# Nanobody design against a Fis family transcriptional regulator

The target was a Fis family transcriptional regulator from Burkholderiaceae, possibly a single domain of it: MLLPLPAAAVRNRSLKFHACLETVRRGFGQPQHLVELASLMYITWFLQRAGYGDLPLAQFHEAEQYMELANRRGAEKGTWLLDNEGYPSFECLLTLHDQQLSAAPAHAIVSAEDELMRFIDGDSPSPLPAMPA

The starting nanobody, numbered sequentially along its chain, was: QVQLVESGGGLVQAGGSLRLSCAASGRAYYVNVMAWFRQAPGKEREFVAAVDLDGDTEYADSVKGRFTISRDNAKNTVFLQMNSLKPEDTAVYYCAAQVFDDDWTDPESYHYWGQGTQVTVSS

In silico complex, binder last:
Amino acid sequence: MLLPLPAAAVRNRSLKFHACLETVRRGFGQPQHLVELASLMYITWFLQRAGYGDLPLAQFHEAEQYMELANRRGAEKGTWLLDNEGYPSFECLLTLHDQQLSAAPAHAIVSAEDELMRFIDGDSPSPLPAMPA
Amino acid sequence: QVQLVESGGGLVQAGGSLRLSCAASGRAYYVNVMAWFRQAPGKEREFVAAVDLDGDTEYADSVKGRFTISRDNAKNTVFLQMNSLKPEDTAVYYCAAQVFDDDWTDPESYHYWGQGTQVTVSS
Repeated sequence: MLLPLPAAAVRNRSLKFHACLETVRRGFGQPQHLVELASLMYITWFLQRAGYGDLPLAQFHEAEQYMELANRRGAEKGTWLLDNEGYPSFECLLTLHDQQLSAAPAHAIVSAEDELMRFIDGDSPSPLPAMPA
Repeated sequence: QVQLVESGGGLVQAGGSLRLSCAASGRAYYVNVMAWFRQAPGKEREFVAAVDLDGDTEYADSVKGRFTISRDNAKNTVFLQMNSLKPEDTAVYYCAAQVFDDDWTDPESYHYWGQGTQVTVSS
């Protein structure tokens, strides 16, 4: 029932996200690249909730904050970049997500994709749970 | 909620051209791959063409060299330029979109679908 994704599919998804971050780092980012990184961030969170990974919730909120700042900068100034500290934050998420793609069965990945689509179709500003007080 | 609306269908003589458009609304900026499928009466829905957010494309063999898919990311809109039309191209054309970059030719990979636009090519 469930098998992991084929190795080629894992490699394609990994390369897409890593290339996306590098495009932004090199100054060629566009709004769609930041959105793709946001998709990565939220899918990574959903997979962690399903039992794949162990990154502190605070690190997800930190990445989201860098994304919010980058989107604001882009809207105001036309430059679609992360703050310098955002790049290691998203590199950490990429590393975790690569591990998730290799470890999770296909049905878990599909379920995480479904959660992202529910977020996309809804009105919530973020799917992350609130930080504990 | 993402919604897809097709336009540009109609009646055209064989050898003619049409340009289809599909506008995506809602949080459509999350969409990675947009595609066109078509379904003729009594036949299964078949893949026509797809394009990702970076502009990479794939075409069914039956339309290569005649159809061109393109995309305007700022407007979340995909286009299908159809040249050298044949009666065999007569079908309802559906716009489809997927959030992830999965199998581009498999309808099951697509999460959002338009209502379709009729293309009729007369002899």

All structures and binding outcomes here were predicted by computation, and none was measured.

1. The first mutant paired Y30F in CDR1 with D102P in CDR3. Y30 lay against the target's V35, S39, F119 and I120, while D102 formed a salt bridge with target R13, close to the like-charged E113. The mutant ranked far below the starting design, which remained the template. No reliable bound arrangement emerged. Proline removes a charge and constrains the backbone, so it may have disturbed CDR3, but this pair alone could not separate the two replacements.

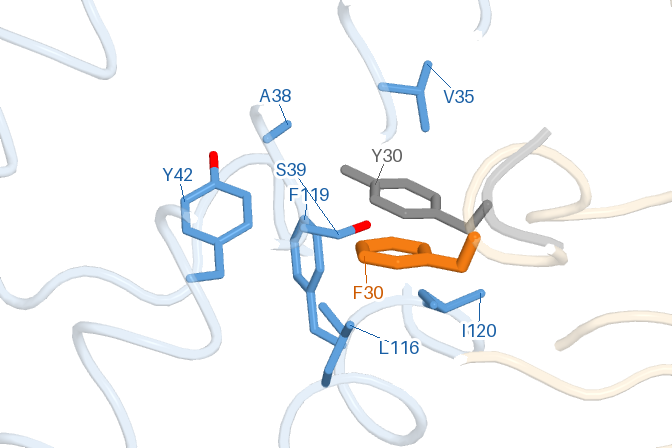
Y30F overlaid on the template's pose near target V35, S39, F119 and I120, with the old side chain gray, the new one orange and target residues blue. Only one of the repeated predictions is pictured each time, with dashes for its possible hydrogen bonds; only those that persist from model to model count as bonds in the text.

2. V99M lengthened a CDR3 side chain that rested on the target's I120. It was expected to hurt badly, and valine stayed. The complex could not be modelled with confidence. Methionine is also hydrophobic, so the trouble may have been shape: a long, flexible chain where a compact, branched one had fitted.

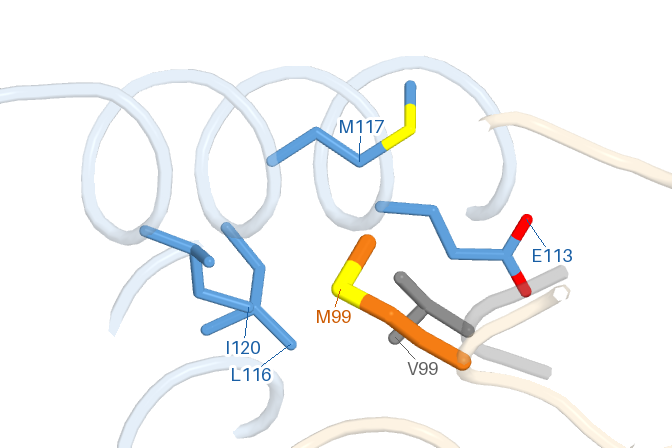
V99M with target E113, L116, M117 and I120.

3. Y30F returned, this time with L53T in CDR2, where the leucine touched target Q32. This mutant scored above the template and took its place. F30 kept the hydrophobic contacts with target V35, F119 and I120, giving up only S39. T53 still touched Q32 and added a hydrogen bond involving the backbone, although binder D102 lost its salt bridge in this model. A small polar residue plausibly suits a glutamine neighbor, but either replacement could have supplied the gain. Since F30 was tolerated here, D102P became the likelier cause of the first result.

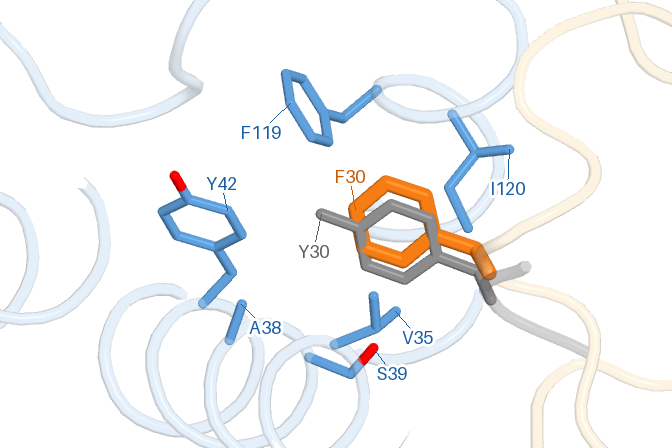
Y30F with target V35, A38, S39, Y42, F119 and I120.

4. V31L enlarged a CDR1 residue that had no consistent contact with the target. It ranked better and was carried forward. Leucine made no lasting contact either, so the interface did not explain the improvement. An effect on the shape of the loop was one possibility.

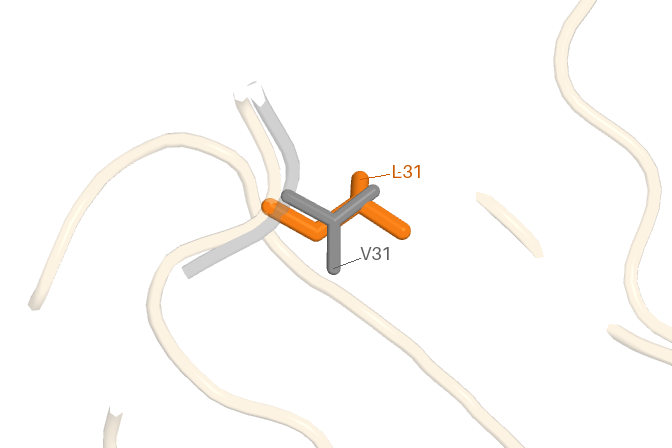
V31L, with no target residue near enough to be drawn.

5. In the current template, D101 of CDR3 leaned on the target's K16 and formed a salt bridge with it. D101Q swapped the acid for a longer, neutral amide. The mutant ranked about level with the template and was not kept. Q101 still touched K16 without the salt bridge, while binder V99 gained target M117 and binder R27 lost target D123. The charge pair at 101 seemed dispensable.

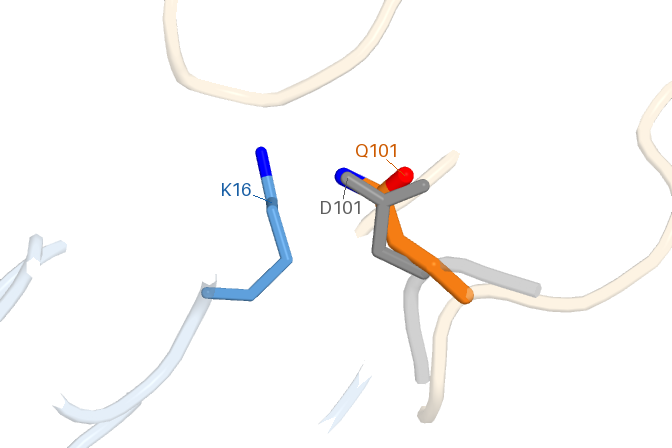
D101Q beside target K16.

6. D101A cut the same K16-facing aspartate down to a methyl group. This replacement was expected to help, and it joined the template. A101 stayed in touch with target K16, which now formed salt bridges with the binder's D52 and D54 in CDR2. The shifts at V99 and R27 matched those seen with glutamine. Because glutamine had also removed the charge, without benefit, small size probably mattered: alanine may have left room for the lysine to meet the two CDR2 acids.

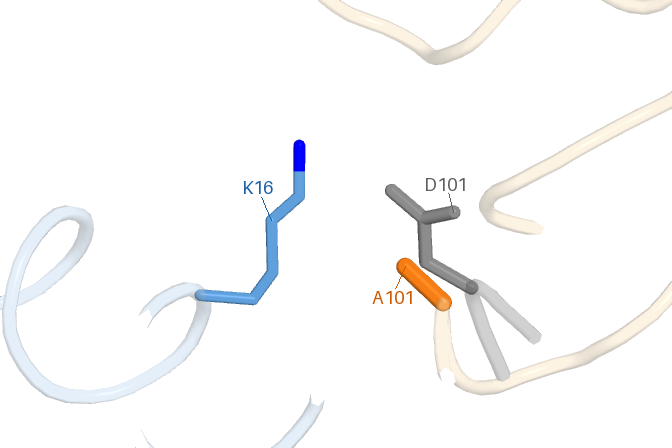
D101A beside target K16.

7. F30N put a small amide in place of the ring that lay against target V35, F119 and I120. The mutant scored far below the template, with no dependable docking. Both tyrosine and phenylalanine had occupied this hydrophobic patch, and asparagine was probably too short and polar to cover it.

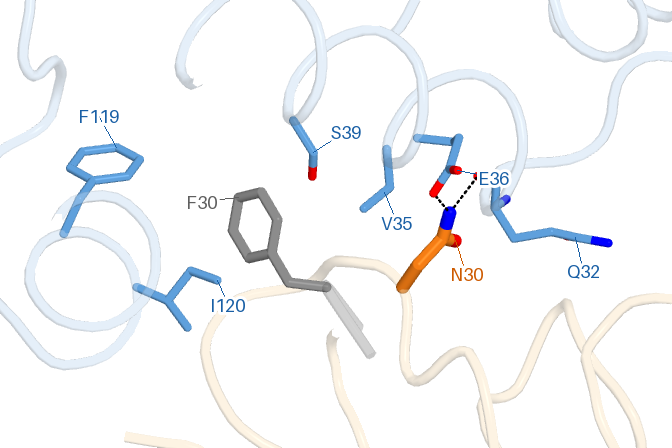
F30N with target Q32, V35, E36, S39, F119 and I120.

8. R27Y replaced a CDR1 arginine that hydrogen-bonded to the target backbone at F119, G122 and S124 and also rested against F119 and I120. It ranked far worse, and the prediction gave no trustworthy complex. These target residues lie where a helix ends and a loop begins. Arginine can donate several hydrogen bonds to the exposed carbonyls typical of such places, which a single tyrosine hydroxyl could hardly match.

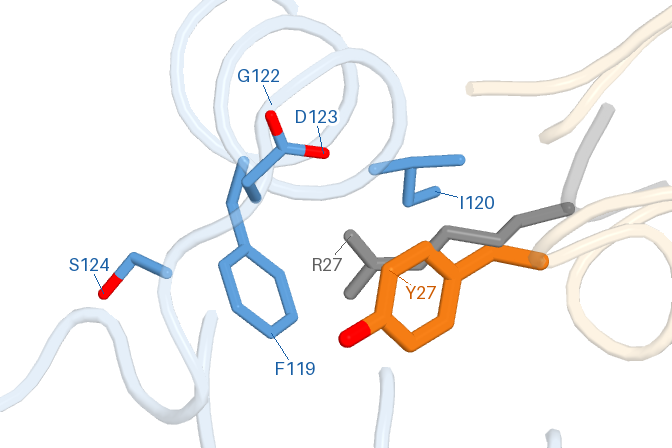
R27Y with target F119, I120, G122, D123 and S124.

9. F100 in CDR3 was surrounded by the target's R13, F17, I43, E113 and L116. F100D exchanged its ring for a short acid and was expected to hurt severely. D100 made a salt bridge with R13, but it lost F17, I43 and L116 and sat close to the negative E113. Elsewhere, the links from binder N32 to target E36 and from binder D54 to target K16 disappeared. One new charge pair apparently could not pay for emptying a largely hydrophobic pocket.

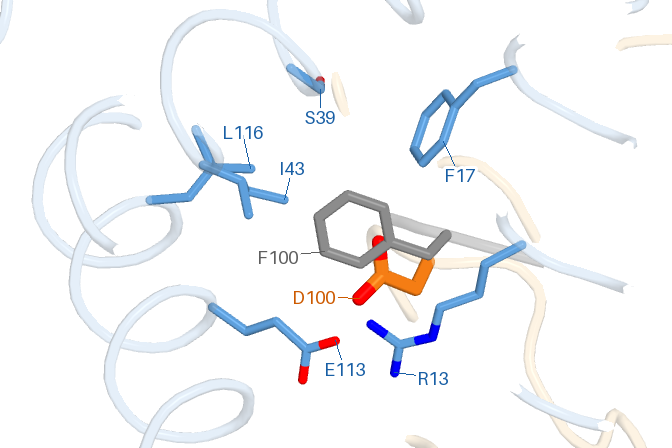
F100D with target R13, F17, S39, I43, E113 and L116.

10. H111D changed a residue late in CDR3 whose only partner was target M117. The mutant ranked well below the template, a large drop. D111 still touched M117, but binder N32 lost its hydrogen bond to target E36, and both CDR2 salt bridges to target K16 broke. A carboxylate is a poor companion for methionine, and the nearby target E113 may have repelled it.

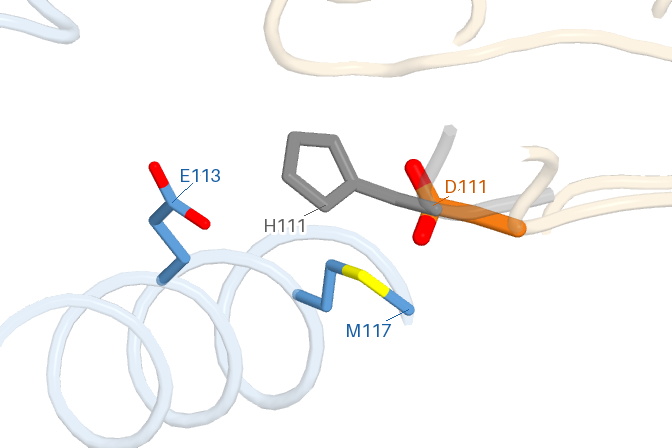
H111D with target E113 and M117.

11. H111N tried a neutral amide in place of the same histidine against target M117. It scored below the template, though by less than aspartate had. The M117 contact survived, and the same three distant polar links were lost. Charge could therefore be only part of the explanation. Both short, polar side chains may have covered the methionine less well than the histidine ring.

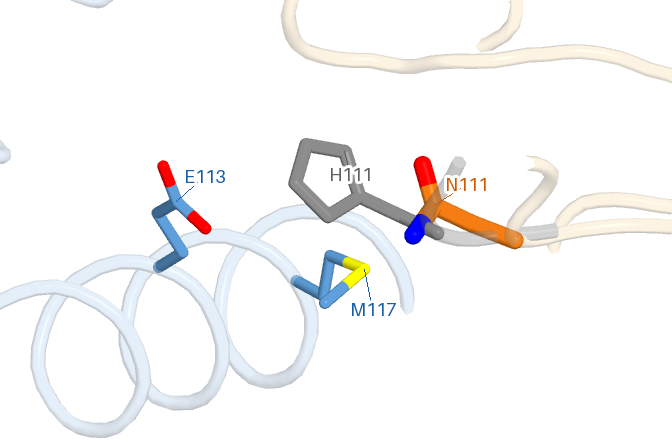
H111N with target E113 and M117.

12. H111I and Y112K came together. H111 touched target M117, while Y112 lay against M117 and D121 and hydrogen-bonded to the latter. The pair ranked about the same as the template and was not adopted. Both new residues reached M117, and K112 formed a salt bridge with D121. Binder V2 gained M117 as V99 lost it, and binder R27 added a hydrogen bond to the backbone of target I120. Isoleucine beside methionine and lysine beside aspartate are sensible matches, though a gain from one could have masked a loss from the other.

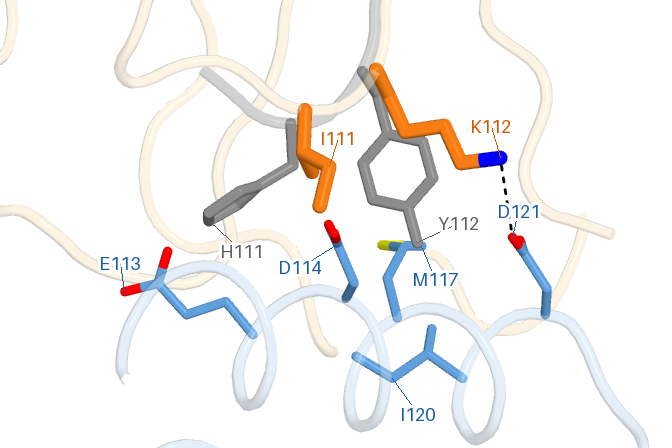
H111I and Y112K with target E113, D114, M117, I120 and D121.

13. F100Y added a hydroxyl to the ring in the target's hydrophobic pocket, and Y112H shrank the residue facing target M117 and D121. Together they were expected to hurt greatly. H112 kept M117 and the hydrogen bond to D121, but Y100 retained only F17, I43 and E113, losing R13 and L116. The neighboring binder residues V99 and A101 slipped away from target I120 and K16, respectively. The hydroxyl may have fitted poorly and shifted the loop, although neither replacement was tested alone.

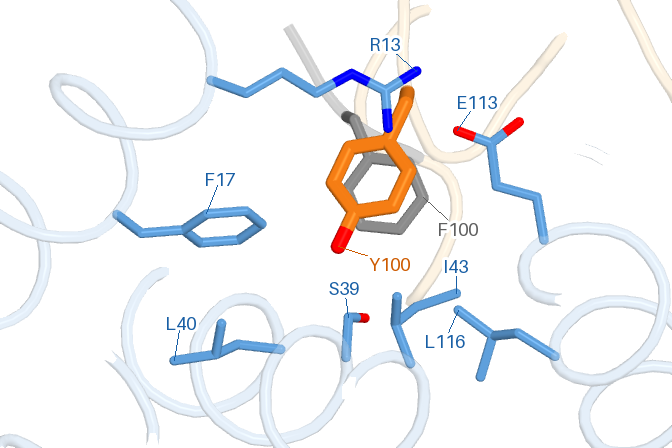
F100Y with target R13, F17, S39, L40, I43, E113 and L116.

14. Y112W offered a larger ring in place of the tyrosine that contacted target M117 and D121. The ranking was essentially unchanged, so tyrosine stayed. W112 preserved those contacts, including the hydrogen bond, and reached target I120, while binder V99 lost both M117 and I120. The tryptophan seemed to take over surface that the binder already covered.

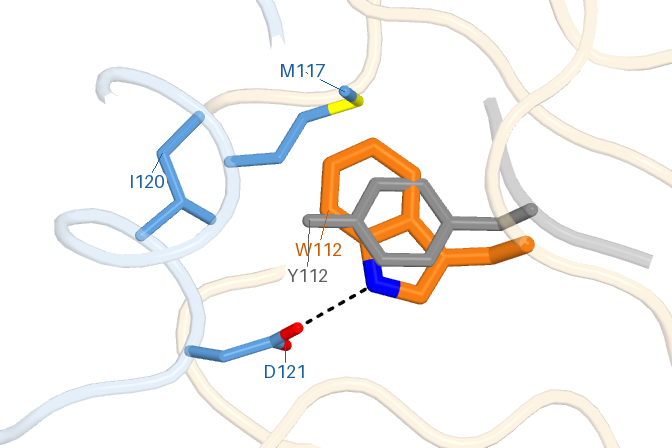
Y112W with target M117, I120 and D121.

15. The next mutant combined Y29W with D102V. Y29 in CDR1 touched target V35. In this template, D102 contacted target A9, shared a backbone hydrogen bond with N12 and again had its salt bridge to R13, still near E113. The mutant scored far below the template. W29 kept V35, but V102 only grazed R13, and binder R27, N32 and D52 each lost a polar link. Losing the aspartate's contacts looked the likelier cause, though the bulkier tryptophan could have contributed.

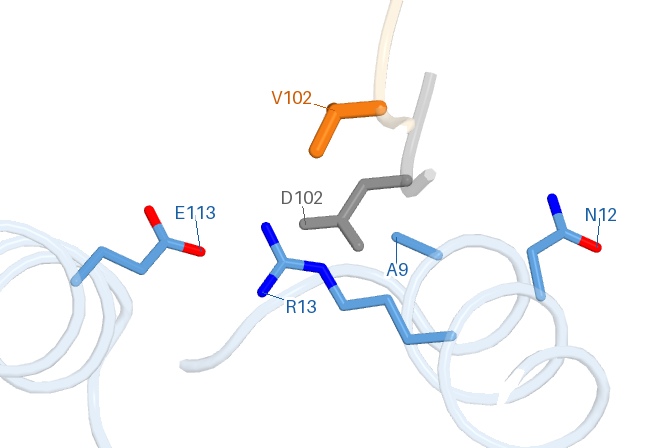
D102V with target A9, N12, R13 and E113.

16. T53V swapped a hydroxyl for a methyl group on the CDR2 residue that touched target Q32 and shared a backbone hydrogen bond with it. It ranked worse, and threonine was retained. V53 kept both interactions, while the binder's distant Q1 lost its hold on target D121. The local contacts did not account for the drop, although threonine may better suit the polar surroundings of target Q32 and E36.

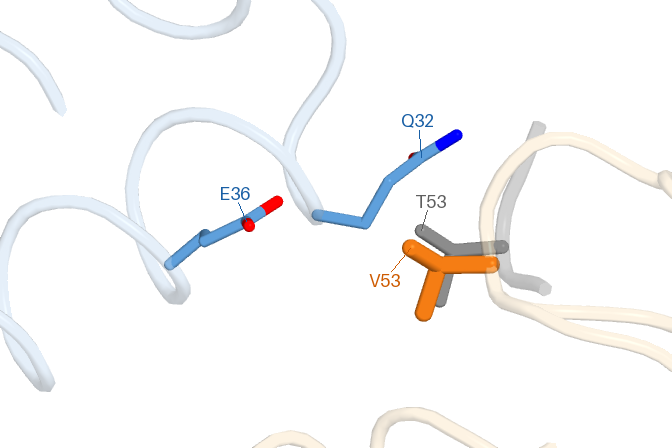
T53V with target Q32 and E36.

17. R27F placed a nonpolar ring where the arginine bonded to the target backbone at F119, G122 and S124. It was expected to hurt heavily, and no convincing bound model resulted. As with tyrosine, an aromatic ring that might have covered target F119 and I120 was not enough, suggesting that arginine's reach and hydrogen bonds were what counted.

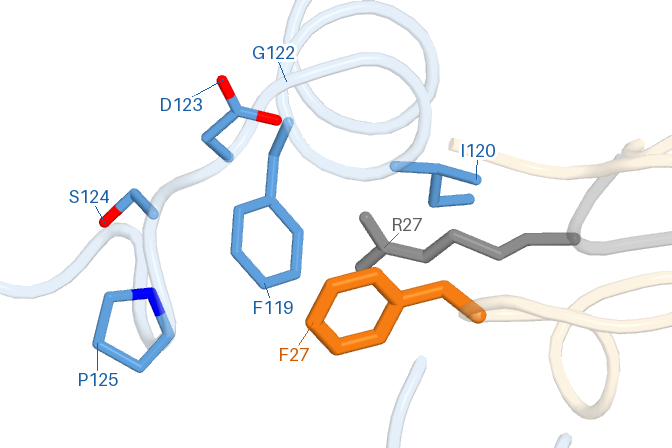
R27F with target F119, I120, G122, D123, S124 and P125.

The best design was the template reached in mutant 6, carrying Y30F, V31L, L53T and D101A. It ranked far above the start and had a confidently predicted interface. Its sequence was: QVQLVESGGGLVQAGGSLRLSCAASGRAYFLNVMAWFRQAPGKEREFVAAVDTDGDTEYADSVKGRFTISRDNAKNTVFLQMNSLKPEDTAVYYCAAQVFADDWTDPESYHYWGQGTQVTVSS

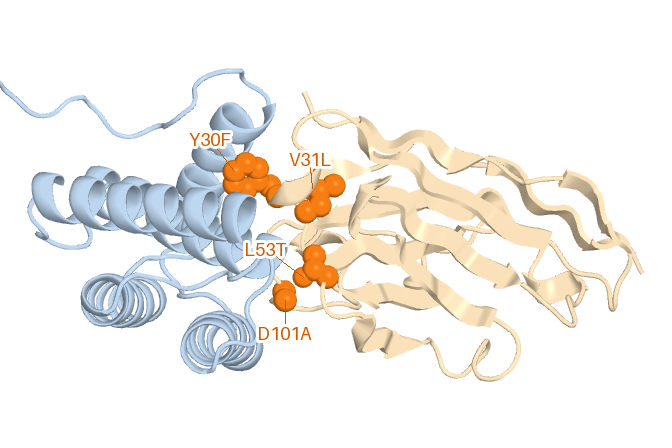
The whole final complex, with the target pale blue, the binder pale orange and the side chains that differ from the start as orange spheres.

The predictions favored a binder that covered this target's hydrophobic helical surface with well-fitted side chains. That meant an aromatic ring at binder position 30 against target V35, F119 and I120, a compact valine at 99 against M117 and I120, and phenylalanine at 100 in the pocket lined by F17, I43 and L116.

Around that core, the models preferred arginine at binder position 27 for the target backbone at F119, G122 and S124, and threonine at 53 beside target Q32. A small alanine at 101 went with binder D52 and D54 pairing with target K16. Aspartate at 102, facing target R13, looked worth keeping, though it was only ever replaced alongside another residue. Leucine was favored at 31 for reasons the contacts did not reveal. Position 112 was more permissive, accepting tryptophan, or lysine together with I111, as a partner for target M117 and D121.

The predictions argued against short polar residues at binder positions 30, 100 and 111, aromatic rings at 27, methionine at 99 and valine at 53. They also cautioned against giving up hydrophobic coverage to gain a salt bridge.